# Fitting a nanobody to a mixed surface on ubiquitin

How does a binder cover a surface that is partly greasy and partly charged? Burying nonpolar side chains is usually favorable, but taking water away from a charge is costly unless a partner replaces it. Our site, on ubiquitin from Metallosphaera, poses both problems together. Every structure and binding outcome here comes from computation rather than experiment.

Target sequence: MVKVVLRGPLVSIFSGNEFSVKGDNLISILSKIDKRGIIVSDGRIKPGYLILVNGMDFRLLKKEVLEDSDTVDIIPINHGG

Starting nanobody (VHH): EVQLVESGGGLVQPGGSLRLSCTASGMIFGILYMGWYRQAPGNQRELAATILSNGSTVYADSVKGRFTISRDKNTVYLQMNSLKPEDTAVYYCHLDIRVSDDDEDFYWGQGTQVTVSS

A model of the two together, with the target as the first chain:
């Protein structure tokens, strides 16, 4: 189970701050909790989020497959334009 | 050519304080977040503290209440108080800027050693 930690307004929206989700793909894991498409749409993470895998921005990772020991933090940020 | 200039590291006793600074220069447009990652020997690099474009701060749980990040234009400061041996690491200034609607650039400083030892 990958641990997903939600931050900021997401805690109220999803009625929780931590979720344990089975899977090894970030988009698939997020889609299991994000039924309303607030974070993920059309197979892509929407703009405006800092997403950390074990404290590292996922856009900087070369790791394609998540493991049961991994923690994912979802942090909303505002993007201009 | 974006450049990050870091300063403020060093050797300090447990319970001591250090203040890091990092200034970004060059053609800088659309900072998304700017802050500090750290890497202890044998460990993966991890975010320690950052300021987001919306003004919010994010801290690793291990440093909350002891570290304070602040920003003045293109300079960020990390005040590190109540330092512990576990804080020993190389601290890397990190800048994420928007290059276009769908693209971002990531920049790293050279790294500043912080050593907490009696």
């Amino acid at each position: 189970m990958v641990k997903v930690v939600l931050r900021g307004p997401l805690v109220s929206i999803f009625s929780g701050n931590e979720f344990s989700v089975k899977g090894d793909n970030l988009i698939s894991i997020l889609s299991k909790i994000d039924k309303r498409g607030i974070i993920v749409s059309d197979g892509r993470i929407k703009p405006g989020y800092l997403i950390l895998v074990n404290g590292m921005d996922f856009r900087l990772l070369k790791k394609e497959v998540l493991e049961d020991s991994d923690t994912v933090d979802i942090i909303p940020i505002n993007h201009g334009g | 050519e974006v450049q990050l200039v870091e300063s403020g590291g060093g050797l300090v006793q447990p319970g001591g304080s250090l203040r890091l600074s990092c200034t970004a220069s060059g053609m800088i447009f659309g900072i998304l977040y700017m802050g500090w990652y750290r890497q202890a020997p044998g460990n993966q690099r991890e975010l320690a503290a950052t300021i987001l474009s919306n003004g919010s701060t994010v801290y690793a749980d291990s440093v909350k209440g002891r570290f304070t990040i602040s920003r003045d234009k293109n300079t960020v400061y990390l005040q590190m108080n109540s330092l512990k041996p576990e804080d020993t690491a190389v601290y890397y200034c990190h800048l994420d800027i928007r290059v276009s609607d769908d693209d971002e650039d990531f920049y790293w400083g050279q790294g500043t050693q912080v050593t907490v030892s009696s």

Numbering is sequential along each chain, not by an antibody scheme. The target's strands present Leu50, Leu52 and Ile75, its loops Met56, Asp57 and Ile77, and a helix Arg59 and Leu60. Arg7 and Arg44 add further positive charge.

The nanobody uses both its framework and its three variable loops, CDR1 to CDR3. Its framework residues Tyr37 and Leu47 hydrogen bond to the backbone of target Asp57 and Gly55, respectively. Each variant is built on, and compared with, the best design so far, called the working design.

## L32I, Y33K, N54S and F106L

Binding is evaluated for L32I, Y33K, N54S and F106L, which together are predicted to hurt it severely. The edits remove CDR1's Tyr33, which rests on target Leu50 and hydrogen bonds to Asp57, and CDR3's Phe106, which covers target Arg59 and Leu60. Losing both rings may matter, but no reliable pose emerges to show it.

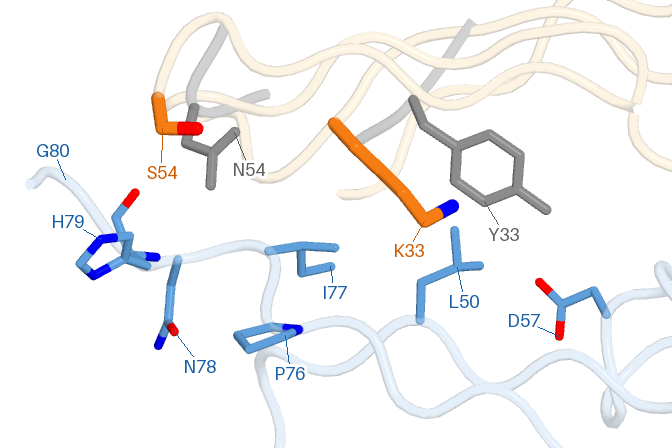
Y33K and N54S near target Leu50, Asp57 and Ile77, with old side chains in gray, new ones in orange and target residues in blue. These views use one predicted model apiece and draw its polar contacts as dashes; only those that persist from model to model count as bonds in the text.

## L52F and D96E

If the binder takes on L52F and D96E, its engagement with the target will likely be greatly impaired. CDR2's Leu52 lies against target Ile77, and CDR3's Asp96 sits near target Asp57. Glutamate keeps that like charge on a longer arm, but the new pose is too uncertain to blame either edit.

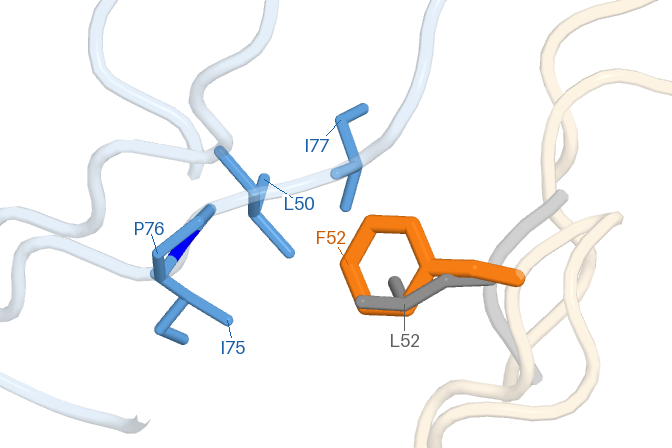
L52F laid onto the earlier pose, with target Leu50, Ile75 and Ile77.

## V58Y and D102Q

The model suggests that V58Y and D102Q leave affinity higher than before. In CDR2, Val58 reaches target Ile75, whereas tyrosine spans both Ile75 and Leu52, plausibly burying more of the nonpolar strands. CDR3's Gln102 only grazes target Arg44, and binder Asn54 settles against target Ile77. This variant becomes the working design.

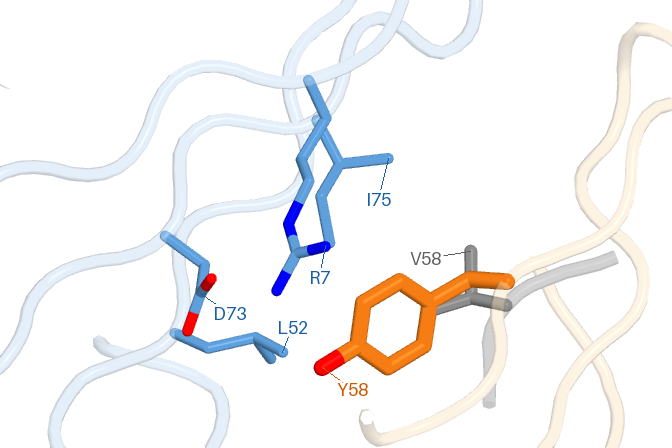
V58Y beside target Leu52 and Ile75.

## Y33R and L52Y

In the Y33R and L52Y variant, predicted recognition is far poorer than in the working design. Binder Arg33 forms a salt bridge with target Asp57, but gives up Leu50 and approaches the positive Arg59. Binder Tyr52 meets target Ile77, yet Tyr37 and Asn54 of the binder lose their hydrogen bonds to the target backbone. A new salt bridge must be weighed against everything it may displace.

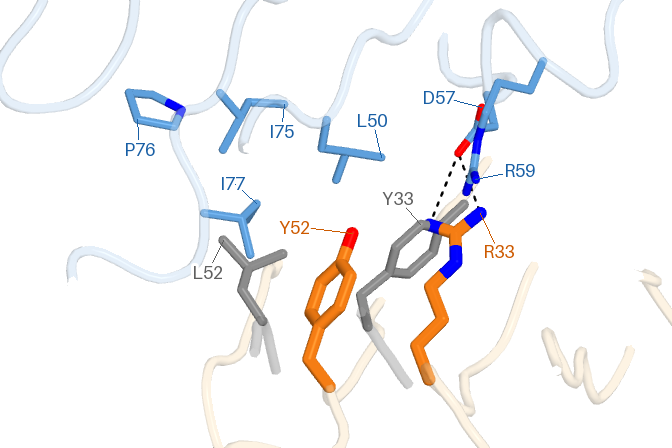
Y33R and L52Y among target Leu50, Asp57, Arg59 and Ile77.

## L52F, S56F, D96M and F106N

Following L52F, S56F, D96M and F106N, modelled binding is enhanced. The pose shifts, with binder Phe52 covering target Leu50 and Ile77, and Phe56 covering Ile75 and Ile77 where serine had no steady contact. Binder Met96 trades a salt bridge to target Arg59, and a like charge near Asp57, for packing on Leu60. Binder Asn106 keeps Leu60 but lets go of Arg59.

Broader nonpolar burial probably outweighs the losses. Notice that L52F also appeared in a much weaker variant, so an edit's companions matter. All four edits enter the working design.

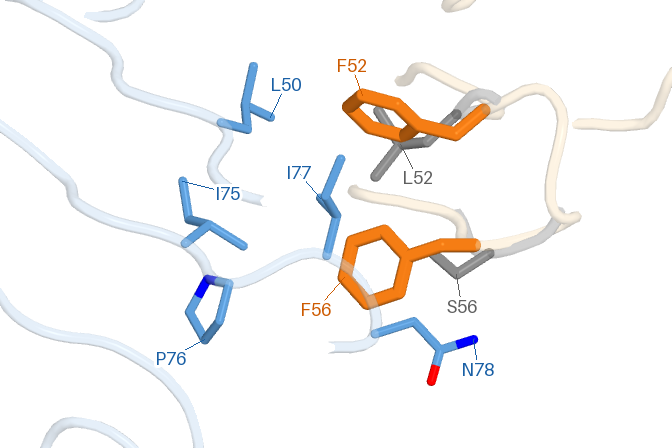
L52F and S56F with target Leu50, Ile75 and Ile77, the old binder laid onto the new pose.

## T50I and N54K

Testing T50I and N54K in CDR2 shows that they hurt predicted binding. Isoleucine presses on target Leu50, which threonine only brushed, but lysine loses asparagine's light contact with target Ile77 and Asn78. Binder Tyr37 also leaves target Leu60, so the local gain may disturb the fit elsewhere.

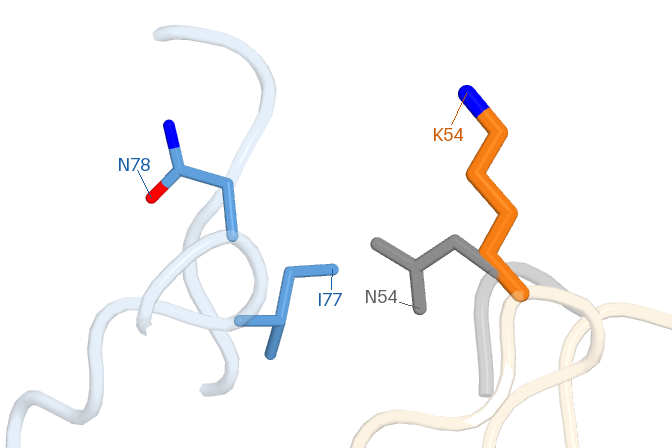
N54K near target Ile77 and Asn78.

## F56S and Y58V

With F56S and Y58V, engagement will likely be impaired. Both restore starting residues: binder Ser56 gives up target Ile75 and merely skims Ile77, while Val58 keeps Leu50 and Ile75 but misses Leu52. This suggests that the rings, taken as a pair, provide useful nonpolar cover.

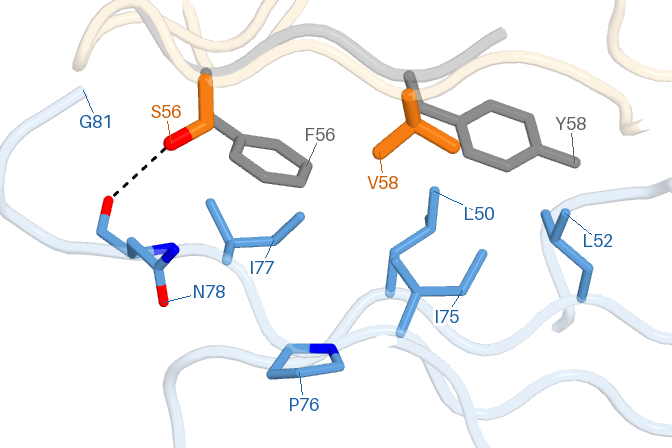
Y58V and F56S with target Leu50, Leu52, Ile75 and Ile77.

## L32I, Y33Q, H94N and E104D

The model puts affinity lower than before with L32I, Y33Q, H94N and E104D. Binder positions 32 and 94 keep their contacts, but Gln33 hydrogen bonds to target Arg59 instead of Asp57. CDR3's Glu104 forms a salt bridge with that arginine, which aspartate, one carbon shorter, scarcely reaches. Binder Tyr37 and Gln102 also lose hydrogen bonds, so a thinner polar network may be responsible.

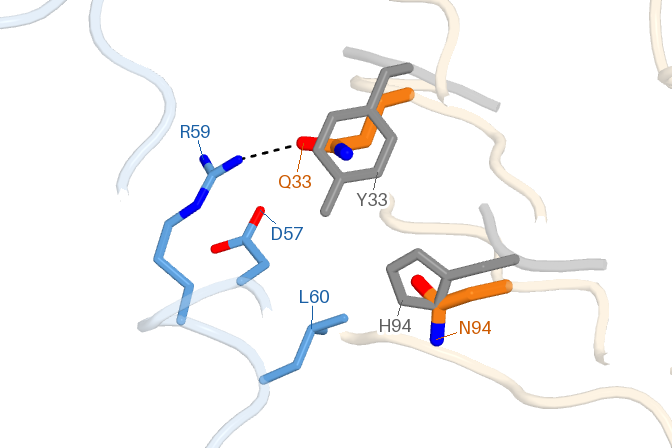
Y33Q and H94N near target Asp57, Arg59 and Leu60.

## Y58V, M96L, Q102D and N106F

In the Y58V, M96L, Q102D and N106F variant, computed recognition is much poorer. The pose moves: binder Val58 hardly reaches the strands, and Leu96 lies on target Leu50 instead of Leu60. Binder Asp102 loses glutamine's hydrogen bond to target Arg44, despite its complementary charge. Binder Phe106 spreads across target Asp57, Arg59 and Leu60, apparently without making up the difference.

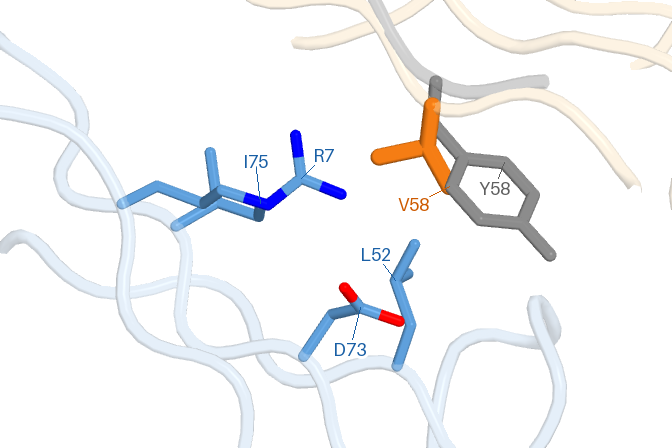
Y58V with target Arg7, Leu52 and Ile75, the old binder laid onto the new pose.

## L32Q, T50L, F56L and N106M

Following L32Q, T50L, F56L and N106M, predicted binding is sharply reduced. Binder Gln32 and Met106 gain contact with target Arg59, and binder Leu50 with target Leu50. However, Leu56 holds only target Ile77, releasing Ile75, and binder Glu46 and Gln102 lose their hold on target Gly55 and Arg44. The contacts alone do not explain so large a drop.

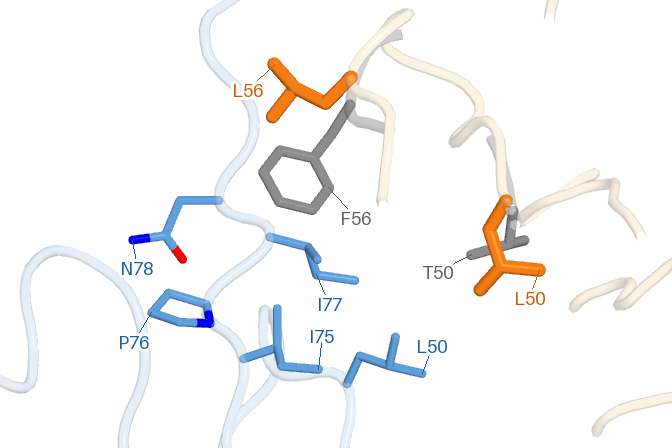
F56L and T50L beside target Leu50, Ile75 and Ile77.

## T50N, Y58W, E104I and N106F

Evaluated together, T50N, Y58W, E104I and N106F are predicted to hurt binding badly. Isoleucine cannot replace binder Glu104's salt bridge to target Arg59, and tryptophan may be too bulky for Tyr58's place on the target strands. Without a dependable pose, these remain conjectures.

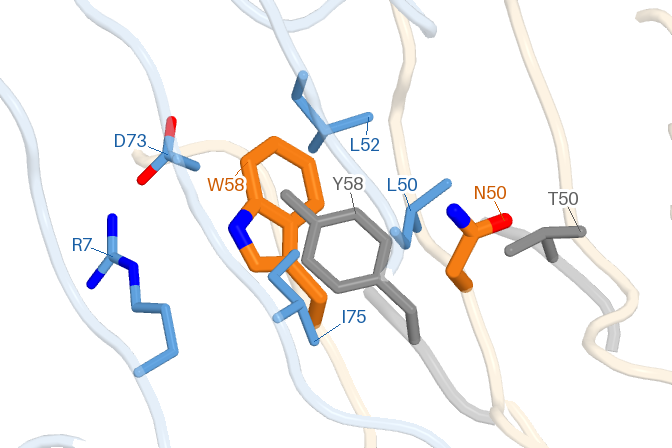
Y58W and T50N near target Leu50, Leu52 and Ile75.

## Y33K and F52V

If the binder adopts Y33K and F52V, engagement will likely be severely impaired. Binder Lys33 pairs with target Asp57, but Tyr37 loses its bond to that residue's backbone, just as in the Arg33 variant. The smaller Val52 keeps target Ile77 and releases Leu50. Again, a salt bridge seems poor compensation for the accompanying losses.

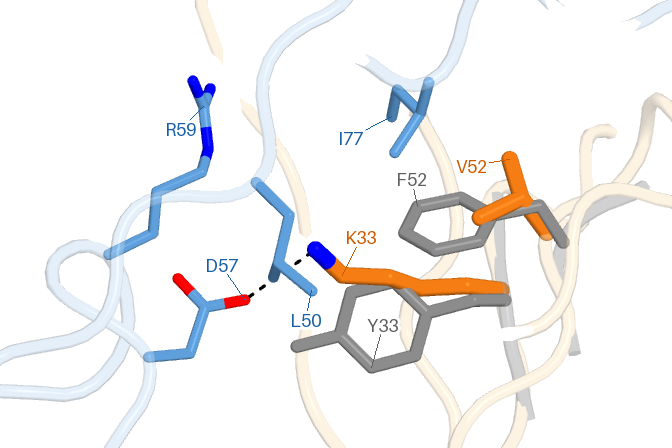
Y33K and F52V with target Leu50, Asp57 and Ile77.

## F52L, F56K, Q102D and N106Y

The model suggests that F52L, F56K, Q102D and N106Y leave affinity far lower. Two rings that cover target Leu50, Ile75 and Ile77 disappear, one replaced by a charge, along with the glutamine that bonds to target Arg44. That chemistry looks unfavorable, although the model cannot place this variant with confidence.

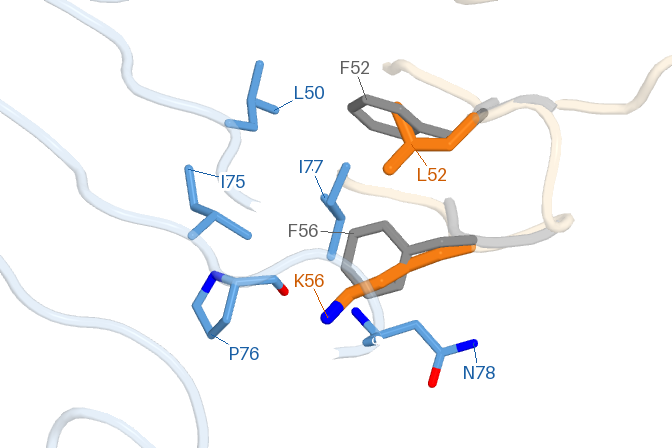
F52L and F56K laid onto the earlier pose, with target Leu50, Ile75 and Ile77.

## M34F and T57A

In the M34F and T57A variant, predicted recognition is improved over the working design. Neither position, in CDR1 and CDR2 respectively, makes steady target contact before or after. Yet binder Tyr33 regains target Leu50, and Arg45 regains Met56. The effect is presumably indirect, perhaps through how the loops sit, and both edits are carried forward.

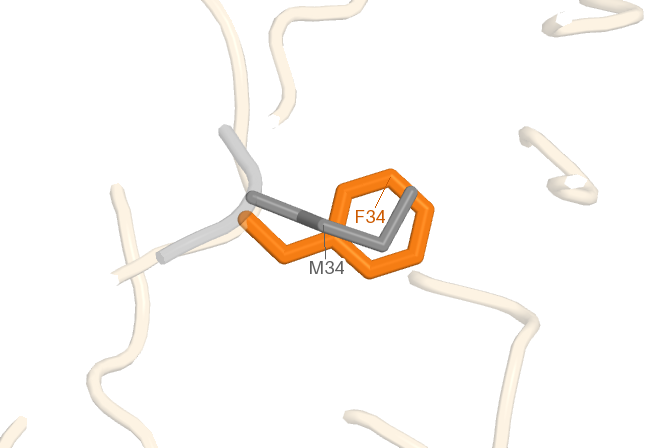
M34F, with no target residue close enough to be drawn.

## Y33F and F52M

Following Y33F and F52M, computed binding is reduced. Binder Phe33 still rests on target Leu50, but has no hydroxyl to offer Asp57. Binder Met52 retains target Ile77 and loses Leu50. Either the missing hydrogen bond or the narrower packing could be the cause.

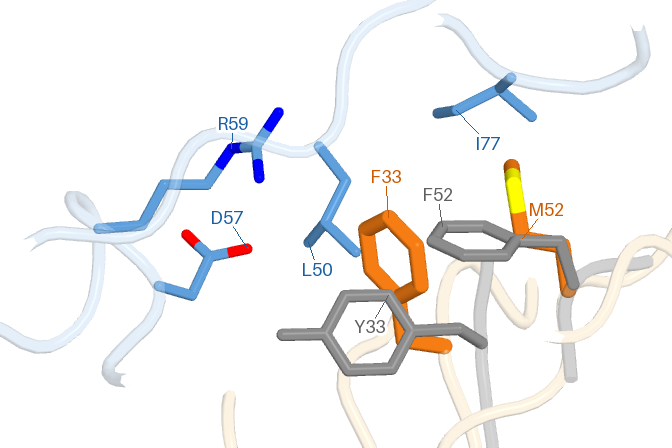
Y33F and F52M near target Leu50, Asp57 and Ile77.

## Y33L and F56L

When Y33L and F56L are evaluated, they hurt predicted binding. Binder Leu33 loses both target Leu50 and the bond to Asp57, while Leu56 trades Ile75 and Ile77 for the polar Asn78. CDR3 also loses its polar links to target Arg44 and Arg59. Leucine is greasy, but seemingly lacks the shape these positions need.

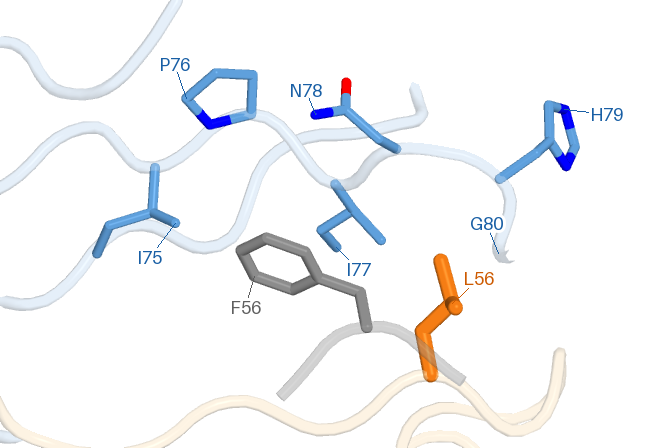
F56L beside target Ile75, Ile77 and Asn78.

## F56S and M96L

With F56S and M96L, engagement is expected to be impaired. Binder Ser56 again leaves the target's isoleucines largely uncovered. Binder Met96 lies against target Arg59 and Leu60, which leucine only brushes, perhaps because its branched chain has less reach.

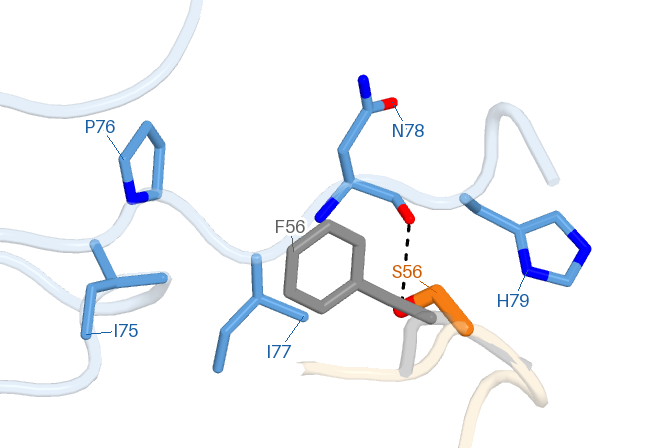
F56S near target Ile75 and Ile77.

## N54R, Y58H, R98Y and N106Y

The model suggests that N54R, Y58H, R98Y and N106Y leave affinity about where it was. Binder Arg54 loses asparagine's bond to the target Ile77 backbone. His58 keeps target Ile75 and trades Leu50 and Leu52 for a backbone bond to Gly81, while binder Phe56 slides from the isoleucines to Asn78. Binder Tyr98 removes a positive charge near target Arg59, and Tyr106 keeps Leu60. Gains and losses may cancel, and the working design is unchanged.

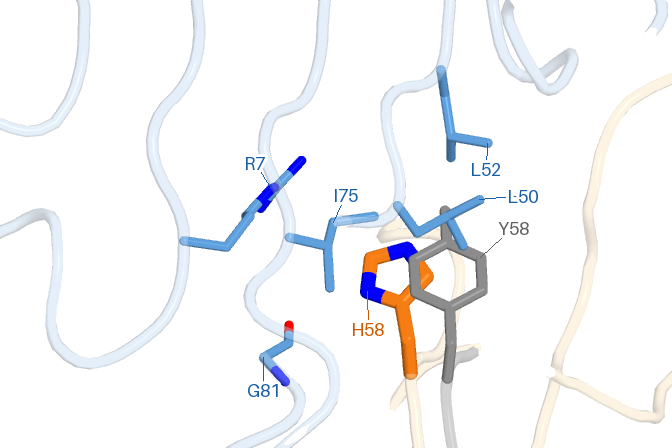
Y58H among target Leu50, Leu52, Ile75 and Gly81.

## What this target asks of a binder

The best design is the one obtained with M34F and T57A, and it also carries L52F, S56F, V58Y, D96M, D102Q and F106N. It has a confidently modelled interface and is predicted to bind far better than the start.

Final nanobody: EVQLVESGGGLVQPGGSLRLSCTASGMIFGILYFGWYRQAPGNQRELAATIFSNGFAYYADSVKGRFTISRDKNTVYLQMNSLKPEDTAVYYCHLMIRVSDQDEDNYWGQGTQVTVSS

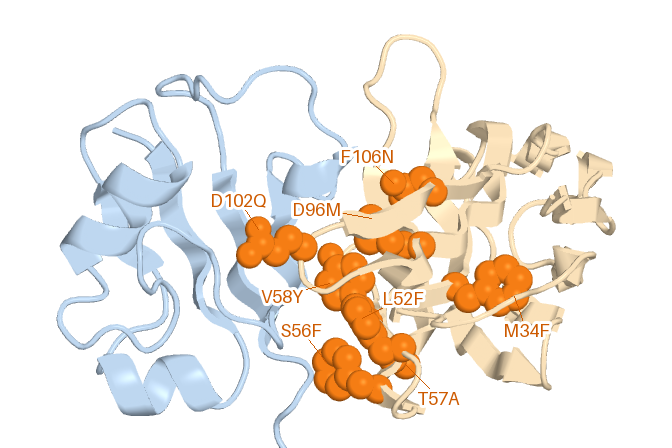
The final complex, with the target in pale blue, the binder in pale orange and side chains that differ from the start as orange spheres.

Because edits always came in groups, these preferences are inferences. The predictions favor aromatic cover of target Leu50, Leu52, Ile75 and Ile77 by binder Phe52, Phe56 and Tyr58, although a variant with His58 holds level. At binder position 33 they favor tyrosine, whose ring meets target Leu50 while its hydroxyl serves Asp57. Every variant replacing it fares worse.

In CDR3, the predictions favor a flexible, nonpolar Met96 against target Leu60, a long acidic Glu104 for Arg59, and a neutral Gln102 for Arg44. Position 106 needs no ring. They also favor preserving the backbone contacts of framework Tyr37 and Leu47, and keeping Phe34 and Ala57 behind the interface.

The predictions argue against a positive charge at binder position 33, an acid at 96, smaller side chains at 52 and 56, and replacing Thr50. Overall, they favor broad cover of the nonpolar patch that leaves the surrounding hydrogen bonds intact.